Student: The target is a tRNA methyltransferase from Bacillaceae: MKLIQNMVNYKVNIITGAELFKYARQFNVKISREDAEKIADYVRGKQLDIFDDEARSKALKDIAKITSPLTAKEINRVFVLLAK

The starting nanobody is: QVQLQESGGGLVQPGSSLRLSCAASGFNNPLAQYHWVRQAPGKGPEWVSIIILIFDDTNYATSVKGRFSISRDNPSKTLYLQMNSLRPEDSAVYYCARSDSFKVDGDNPDGFDYRGQGTQVTVSS

Predicted complex (target, then binder):
Amino acid sequence: MKLIQNMVNYKVNIITGAELFKYARQFNVKISREDAEKIADYVRGKQLDIFDDEARSKALKDIAKITSPLTAKEINRVFVLLAK
Amino acid sequence: QVQLQESGGGLVQPGSSLRLSCAASGFNNPLAQYHWVRQAPGKGPEWVSIIILIFDDTNYATSVKGRFSISRDNPSKTLYLQMNSLRPEDSAVYYCARSDSFKVDGDNPDGFDYRGQGTQVTVSS
């Protein structure tokens, strides 16, 4: 059933910077509020499928460019947990 | 080690409300999803509802949407299913279940990581 994955992808693709910052802290992932806002702006409307390896890898590369390699490394920790 | 124990079932008349409880051993994985699944005599299991802990997002089977509500209480480590406007076709054994993977097939009752023993709900005039 793809219902669960669709719920997760939908939440990711409409996420606000404030929500992303809050959820990152719940995963012990350290990102700045500024970077959270940039990442939220990046993902909005892209219909990102975090369960697809190629889409996830491209998103991480783009996140590294718009924020930093360190921030992308932190976000990857969350992606790995969600994609299990 | 996760343990799930359902309670709150019983015999009620059509139109009644009933609240089921599922005592969980803890909500220690924010990626966990909790489900209610039901099985009527002679039928296969039917998925009823989900809550995804980290997002606090819920969803429901079409047959119960608008009548049933899933929720949780973190201090008491309890999952609830509020069932309103009960119908005879809601009669079933109700199970709470947990998955730690977003790749689970909710239509397969053996696909959950944990499941309780169930509580009987009977709706009869």

Tutor: All structures and outcomes here are computed predictions, untested by experiment.

Student: Numbering sequentially along each chain, the binder's Asn59, in CDR2, rests against target Met7. Is there any predicted binding benefit from N59D?

Tutor: None. It's a predicted liability, and the mutant has no reliable bound model. A negative charge is probably unwelcome beside the nonpolar methionine. The starting design remains the template, meaning the best design so far, from which each mutant is made and against which it is judged.

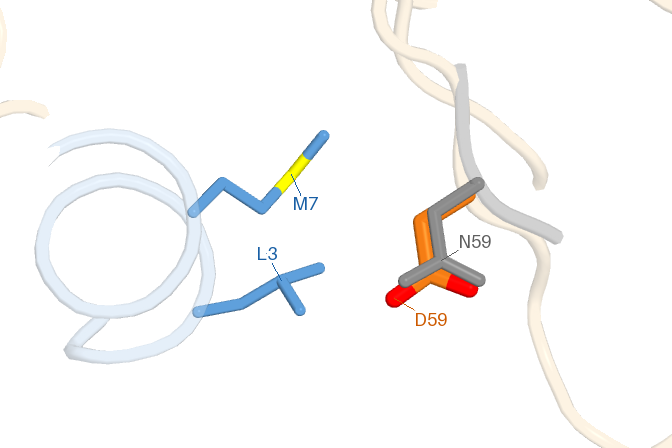
N59D near target Leu3 and Met7, with the old side chain gray, the new one orange and target residues blue. These views use one predicted model apiece and draw its polar contacts as dashes; the description keeps to bonds found in a majority of the models.

Student: Lys103 in CDR3 hydrogen-bonds to the target's Ala83 backbone and touches its Lys84. Estimate whether K103R improves, impairs or maintains binding.

Tutor: It likely improves binding, so K103R enters the template. Arginine keeps both contacts and adds packing against target Phe51. Its broad, flat end may suit the aromatic ring enough to outweigh the like charge of nearby target Arg56.

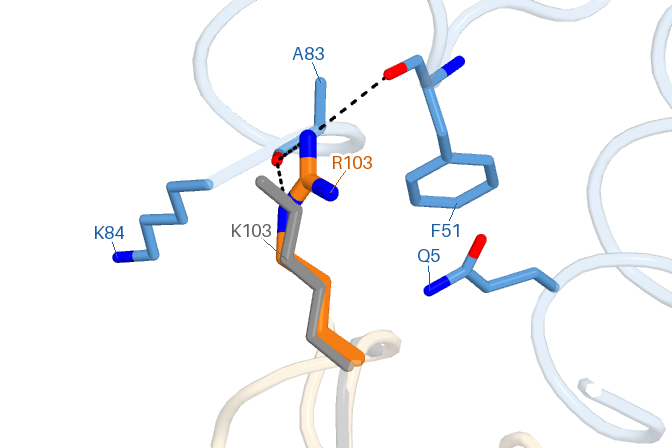
K103R with target Gln5, Phe51, Ala83 and Lys84.

Student: Ile54 in CDR2 lies against target Tyr23 and Phe27. Is I54T a predicted gain-of-affinity substitution?

Tutor: No, predicted affinity falls sharply, and the binder cannot be placed with confidence. Threonine is smaller and more polar, so it probably covers those aromatic rings poorly. Ile54 stays.

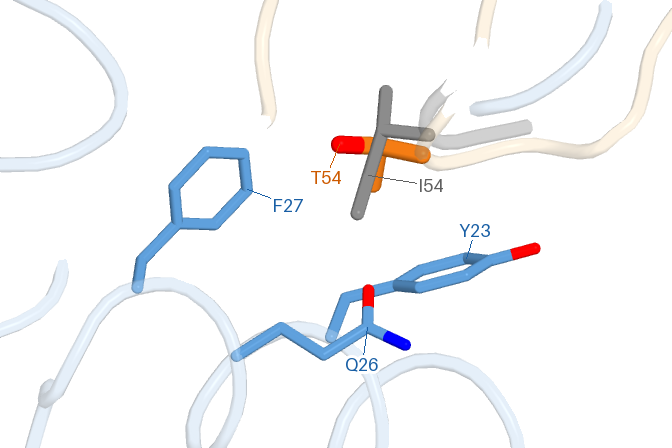
I54T with target Tyr23, Gln26 and Phe27.

Student: Phe102 in CDR3 sits among target Ile4, Val8, Phe51 and Leu82. Any expected benefit from F102V?

Tutor: None, it's a predicted liability. Valine retains target Ile4 and Phe51 but misses Val8 and Leu82. The binder's Arg103 also stops packing against Phe51, though its Asp57 picks up target Met7. Valine seems too small to span this hydrophobic patch, and Phe102 stays.

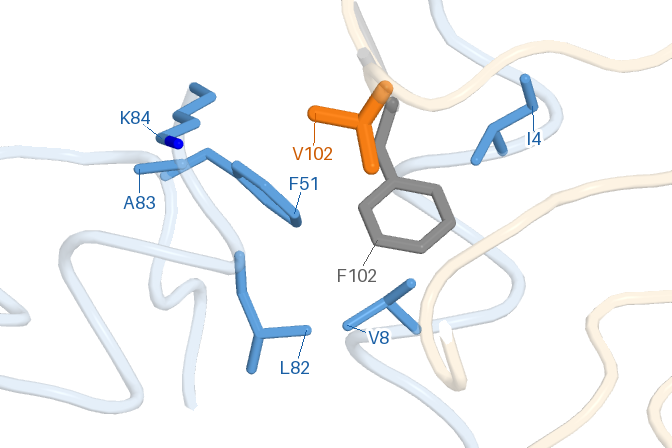
F102V with target Ile4, Val8, Phe51 and Leu82.

Student: Leu31 in CDR1 contacts target Phe27 and Leu81. What is your estimate for L31I?

Tutor: Binding is predicted to improve, and L31I joins the template. Isoleucine keeps target Phe27 and trades Leu81 for Lys84. Branching nearer the backbone may fit the loop better, but the contacts alone don't explain the gain.

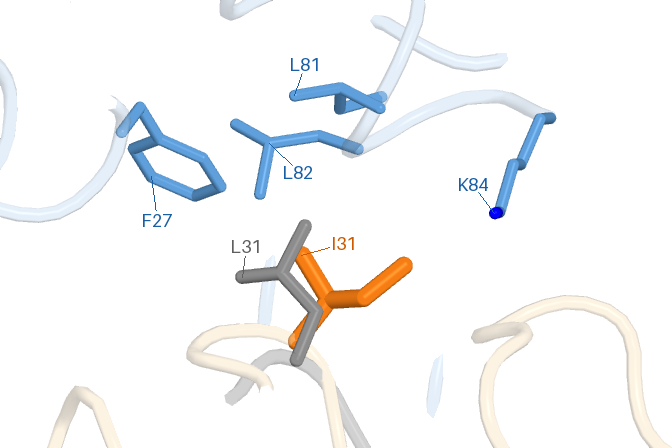
L31I with target Phe27, Leu81, Leu82 and Lys84.

Student: Phe55 in CDR2 nestles against target Val8, Lys11 and Tyr23. Does F55Y raise predicted affinity?

Tutor: No, computed affinity drops greatly, so Phe55 stays. Tyrosine holds target Lys11 and Tyr23 but loses Val8, while binder Asp57 meets target Met7. The site may have little tolerance for a polar group at the ring's tip.

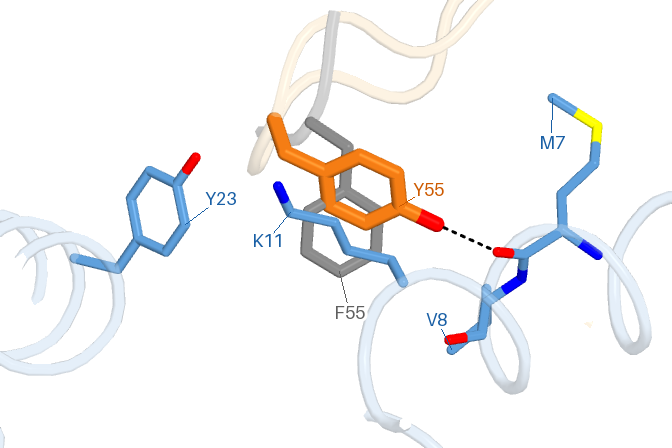
F55Y with target Met7, Val8, Lys11 and Tyr23.

Student: Pro30 in CDR1 touches target Phe27, and Ser101 in CDR3 hydrogen-bonds to the target's Lys84 backbone. Any benefit from P30Q with S101T?

Tutor: None. The pair is a predicted liability and is dropped. Both contacts survive, and Gln30 even adds a hydrogen bond to the target's Gln26 backbone, so the contacts don't account for the result. Losing proline's rigidity could matter, but neither substitution is assessed alone.

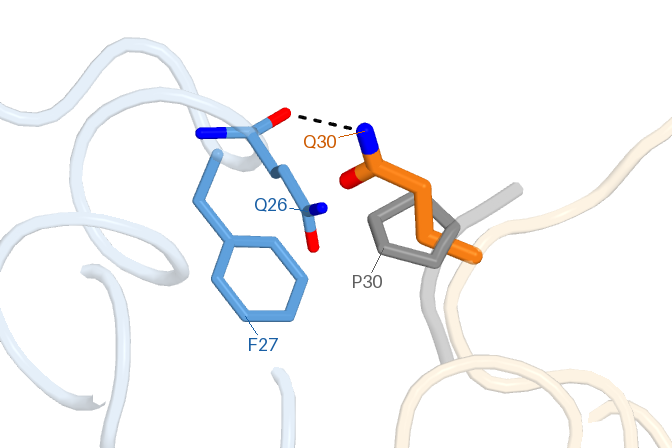
P30Q with target Gln26 and Phe27.

Student: In the current template, Arg103 hydrogen-bonds to the backbones of target Phe51 and Ala83 and leans on Phe51 and Lys84. Its neighbor Val104 grazes target Met1 and Ile4. Would R103I with V104F be expected to improve, impair or maintain binding?

Tutor: It likely impairs binding severely, with no trustworthy bound model, so neither is kept. Isoleucine cannot make arginine's side-chain hydrogen bonds, and phenylalanine may crowd the loop. Either could be responsible.

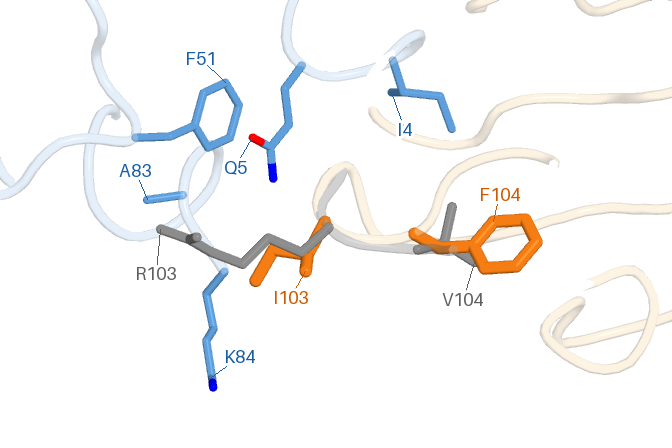
R103I and V104F with target Ile4, Gln5, Phe51, Ala83 and Lys84.

Student: Is R103M alone a predicted gain in affinity, replacing that same arginine beside target Phe51, Ala83 and Lys84?

Tutor: No, modelled affinity is far lower. Methionine lies against target Phe51 and Ala83, and binder Gln33 settles against target Ile4, but both backbone hydrogen bonds vanish. Nonpolar packing apparently cannot replace a positively charged hydrogen-bond donor here. Arg103 stays.

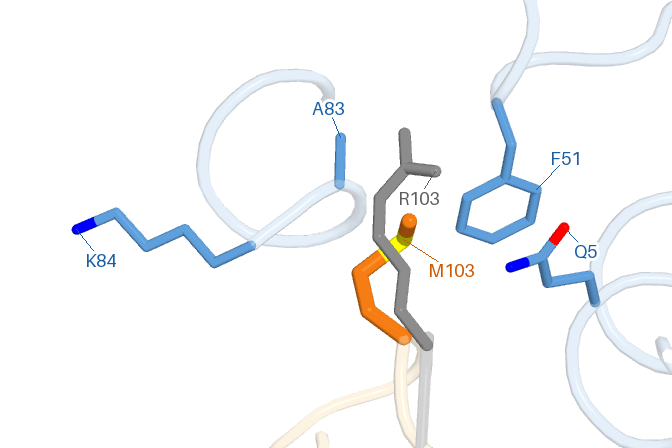
R103M with target Gln5, Phe51, Ala83 and Lys84.

Student: Asp56 in CDR2 makes no lasting contact with the target. Any benefit from D56G?

Tutor: No benefit and no harm are predicted. Glycine doesn't engage the target either, which suggests this side chain matters little to the interface. The template keeps Asp56.

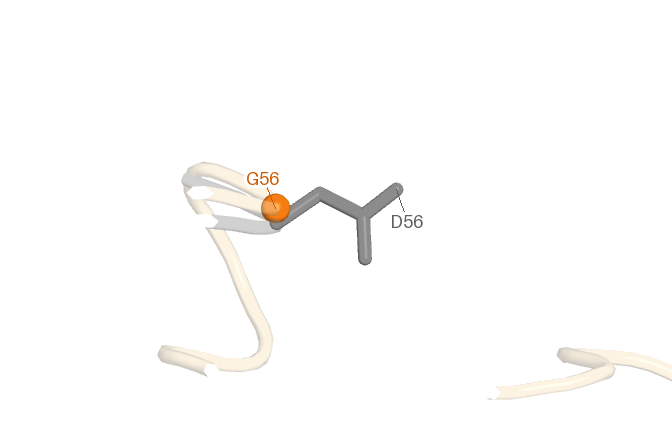
D56G, with no target residue near enough to be drawn.

Student: Thr58 in CDR2 just brushes target Met7, while Phe102 contacts target Ile4, Val8, Phe51 and Leu82. How would you estimate T58M with F102T?

Tutor: It likely impairs binding, so the template stands. Met58 still only brushes Met7. Thr102 keeps target Ile4 and Phe51, hydrogen-bonds to the Leu82 backbone, and uses its own backbone to bond to target Gln5, but loses packing on Val8 and Leu82. Binder Arg103 lets go of Phe51, while Gln33 and Asp57 gain contacts with target Ile4 and Met7, respectively. As with F102V, losing the large ring is a plausible cause, though this pair doesn't isolate it.

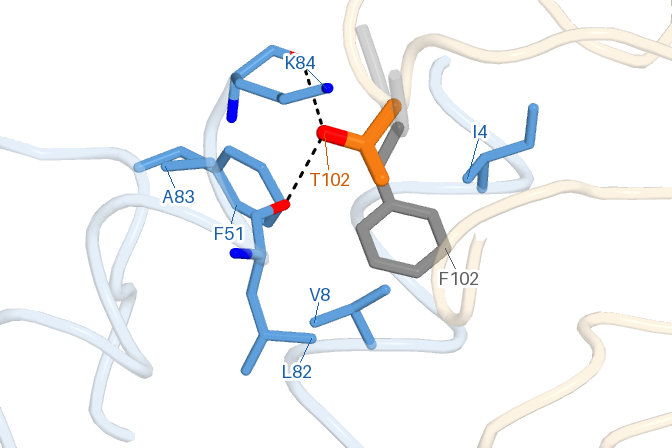
F102T with target Ile4, Val8, Phe51 and Leu82.

Student: Ile52 in CDR2 presses on target Met7, and Asp100 in CDR3 skims target Lys84. Does I52T with D100S gain predicted affinity?

Tutor: No, it reduces predicted affinity and is set aside. Thr52 only grazes target Ile4 and Met7, and Ser100 has no stable contact. Binder Ile31 loses target Phe27, and Ile54 loses both Tyr23 and Phe27. Meanwhile binder Phe55 gains target Val12 and Ile15, and Gln33 gains target Ile4. The binder seems to shift off the aromatic patch, though either substitution could cause that.

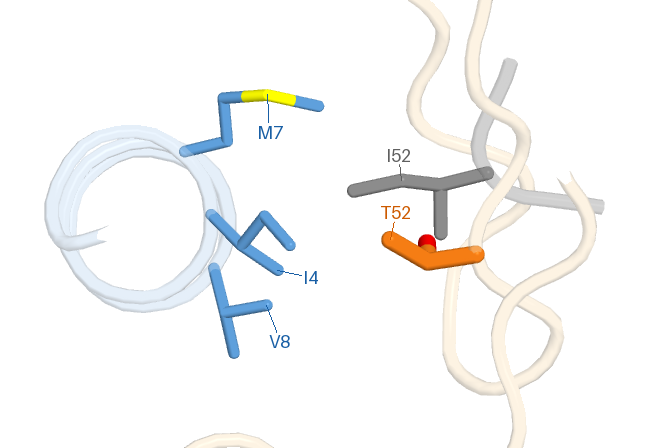
I52T with target Ile4, Met7 and Val8.

Student: Gln33 in CDR1 scarcely reaches target Ile4. Any benefit from Q33Y?

Tutor: None, it's a computed liability and isn't kept. Tyrosine packs against target Ile4 and hydrogen-bonds to the Leu82 backbone. However, binder Phe102 exchanges target Val8 and Leu82 for Gln5, Ala83 and Lys84, and binder Ile54 loses target Tyr23. The bulky ring may make its own contacts at the expense of more valuable ones.

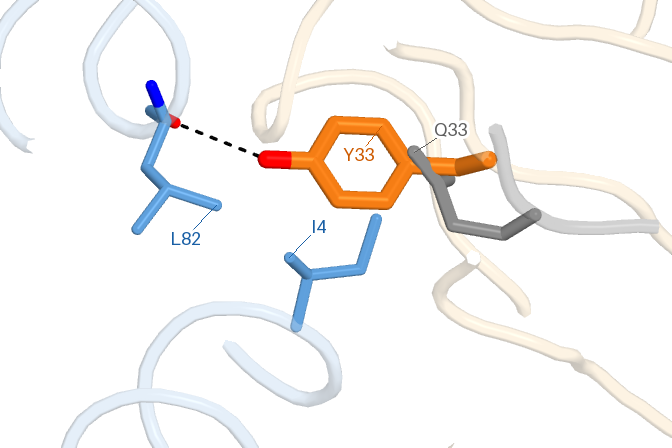
Q33Y with target Ile4 and Leu82.

Student: What is your estimate for Q33T, at that same glutamine on the edge of target Ile4?

Tutor: It likely improves binding, and Q33T enters the template. Threonine sits against Ile4, and binder Asp105 gains contact with target Met1. Unlike tyrosine, it seems compact enough to reach Ile4 without displacing its neighbors.

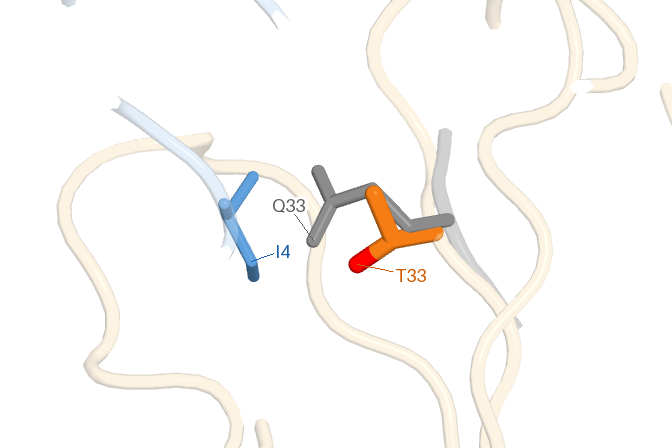
Q33T with target Ile4.

Student: Phe55 contacts target Val8, Lys11 and Tyr23, and Asp107 in CDR3 touches target Met1. Is F55E with D107I a predicted gain in affinity?

Tutor: No, expected affinity falls steeply and no dependable bound arrangement emerges, so both are dropped. Glutamate might look like a partner for target Lys11, but it gives up the ring's hydrophobic surface. That reading agrees with F55Y, although D107I may contribute.

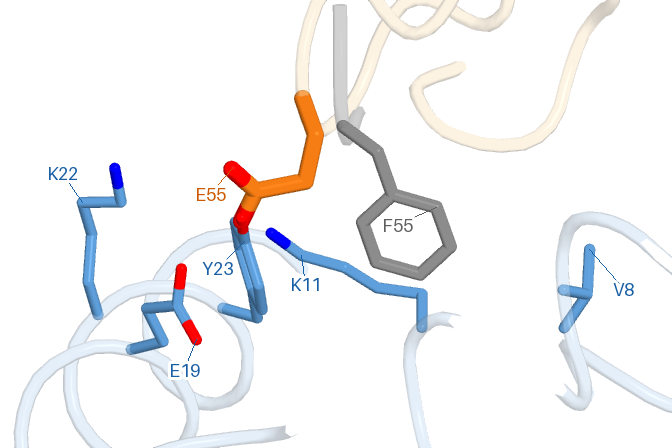
F55E, laid onto the earlier design's pose, with target Val8, Lys11, Glu19, Lys22 and Tyr23.

Student: Thr58 has only its glancing contact with target Met7. Any benefit from T58K?

Tutor: No predicted benefit, no harm, so Thr58 stays. Lysine touches Met7 just as lightly, suggesting a tolerant position at the rim. Binder Arg103 loses its hydrogen bond to the target's Phe51 backbone without an evident cost.

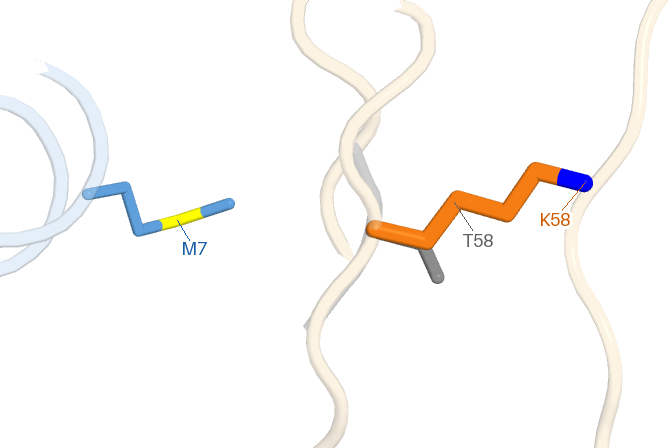
T58K with target Met7.

Student: Ile54 now lies against target Tyr23, Gln26 and Phe27, and Val104 grazes target Ile4. Estimate the effect of I54N with V104W.

Tutor: It likely impairs binding greatly, and neither is retained. Trp104 packs against Ile4, but Asn54 loses Phe27 and hardly reaches Tyr23 or Gln26. Binder Phe55 leaves target Val8 and Lys11 for Phe27, and Arg103 loses its bond to the target's Phe51 backbone. New contacts from binder Ile31 to target Leu81 and binder Asp57 to target Met7 don't compensate. Together with I54T, this suggests position 54 needs a hydrophobic side chain, though tryptophan's bulk may also hurt.

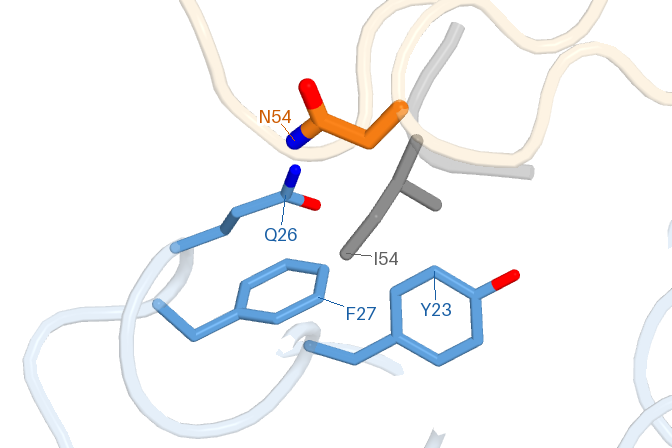
I54N with target Tyr23, Gln26 and Phe27.

Student: Val104 and Gly106 in CDR3 both only skim target Ile4. Does V104A with G106V raise predicted affinity?

Tutor: Yes, predicted affinity improves greatly, and both join the template. Ala104 still only skims Ile4, while Val106 packs against target Leu3 and Ile4. Binder Thr33 and Asp105 lose their respective contacts with target Ile4 and Met1. Valine plausibly covers hydrophobic surface that glycine leaves bare, and alanine may make room, but their shares can't be separated.

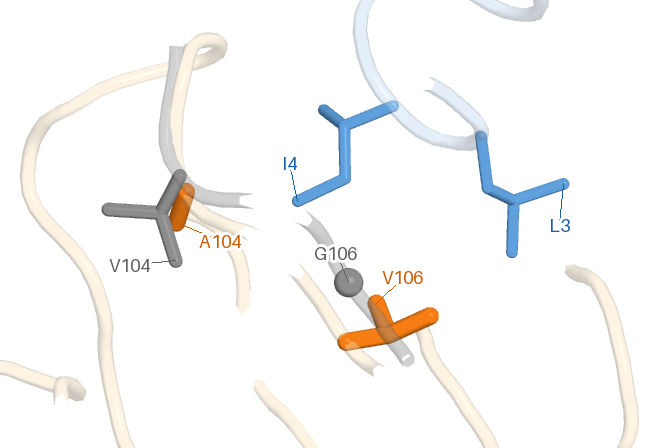
G106V and V104A with target Leu3 and Ile4.

Student: Which design ranks best overall?

Tutor: The one carrying L31I, Q33T, K103R, V104A and G106V. It ranks far above the start, with a confidently predicted interface: QVQLQESGGGLVQPGSSLRLSCAASGFNNPIATYHWVRQAPGKGPEWVSIIILIFDDTNYATSVKGRFSISRDNPSKTLYLQMNSLRPEDSAVYYCARSDSFRADVDNPDGFDYRGQGTQVTVSS

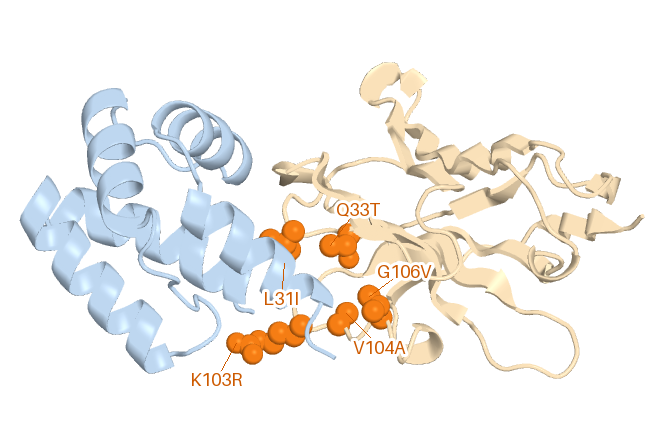
The whole final complex, with the target pale blue, the binder pale orange and side chains that differ from the start as orange spheres.

Student: What does this target want from a binder?

Tutor: The predictions favor hydrophobic side chains fitted closely to its helices. The binder's Phe102 spans target Ile4, Val8, Phe51 and Leu82, and its Phe55 covers target Val8, Lys11 and Tyr23. Binder Ile54 lies across target Tyr23 and Phe27, with Pro30 and Ile31 joining it at Phe27. Binder Trp47, Ile50, Ile52 and Val106 share the stretch formed by target Leu3, Ile4 and Met7, though positions 47 and 50 are never varied.

Polar contacts go to the target's backbone, from binder Ser101 to Lys84 and from binder Arg103 to Phe51 and Ala83. The predictions favor arginine at 103, neutral asparagine at 59, compact threonine at 33, and alanine at 104 paired with valine at 106. Positions 56 and 58 look more tolerant.

They disfavor polar replacements at 54 and 55, small residues at 102, nonpolar ones at 103, a negative charge at 59 and a bulky ring at 33. Above all, they favor adding contacts only where the main hydrophobic packing survives.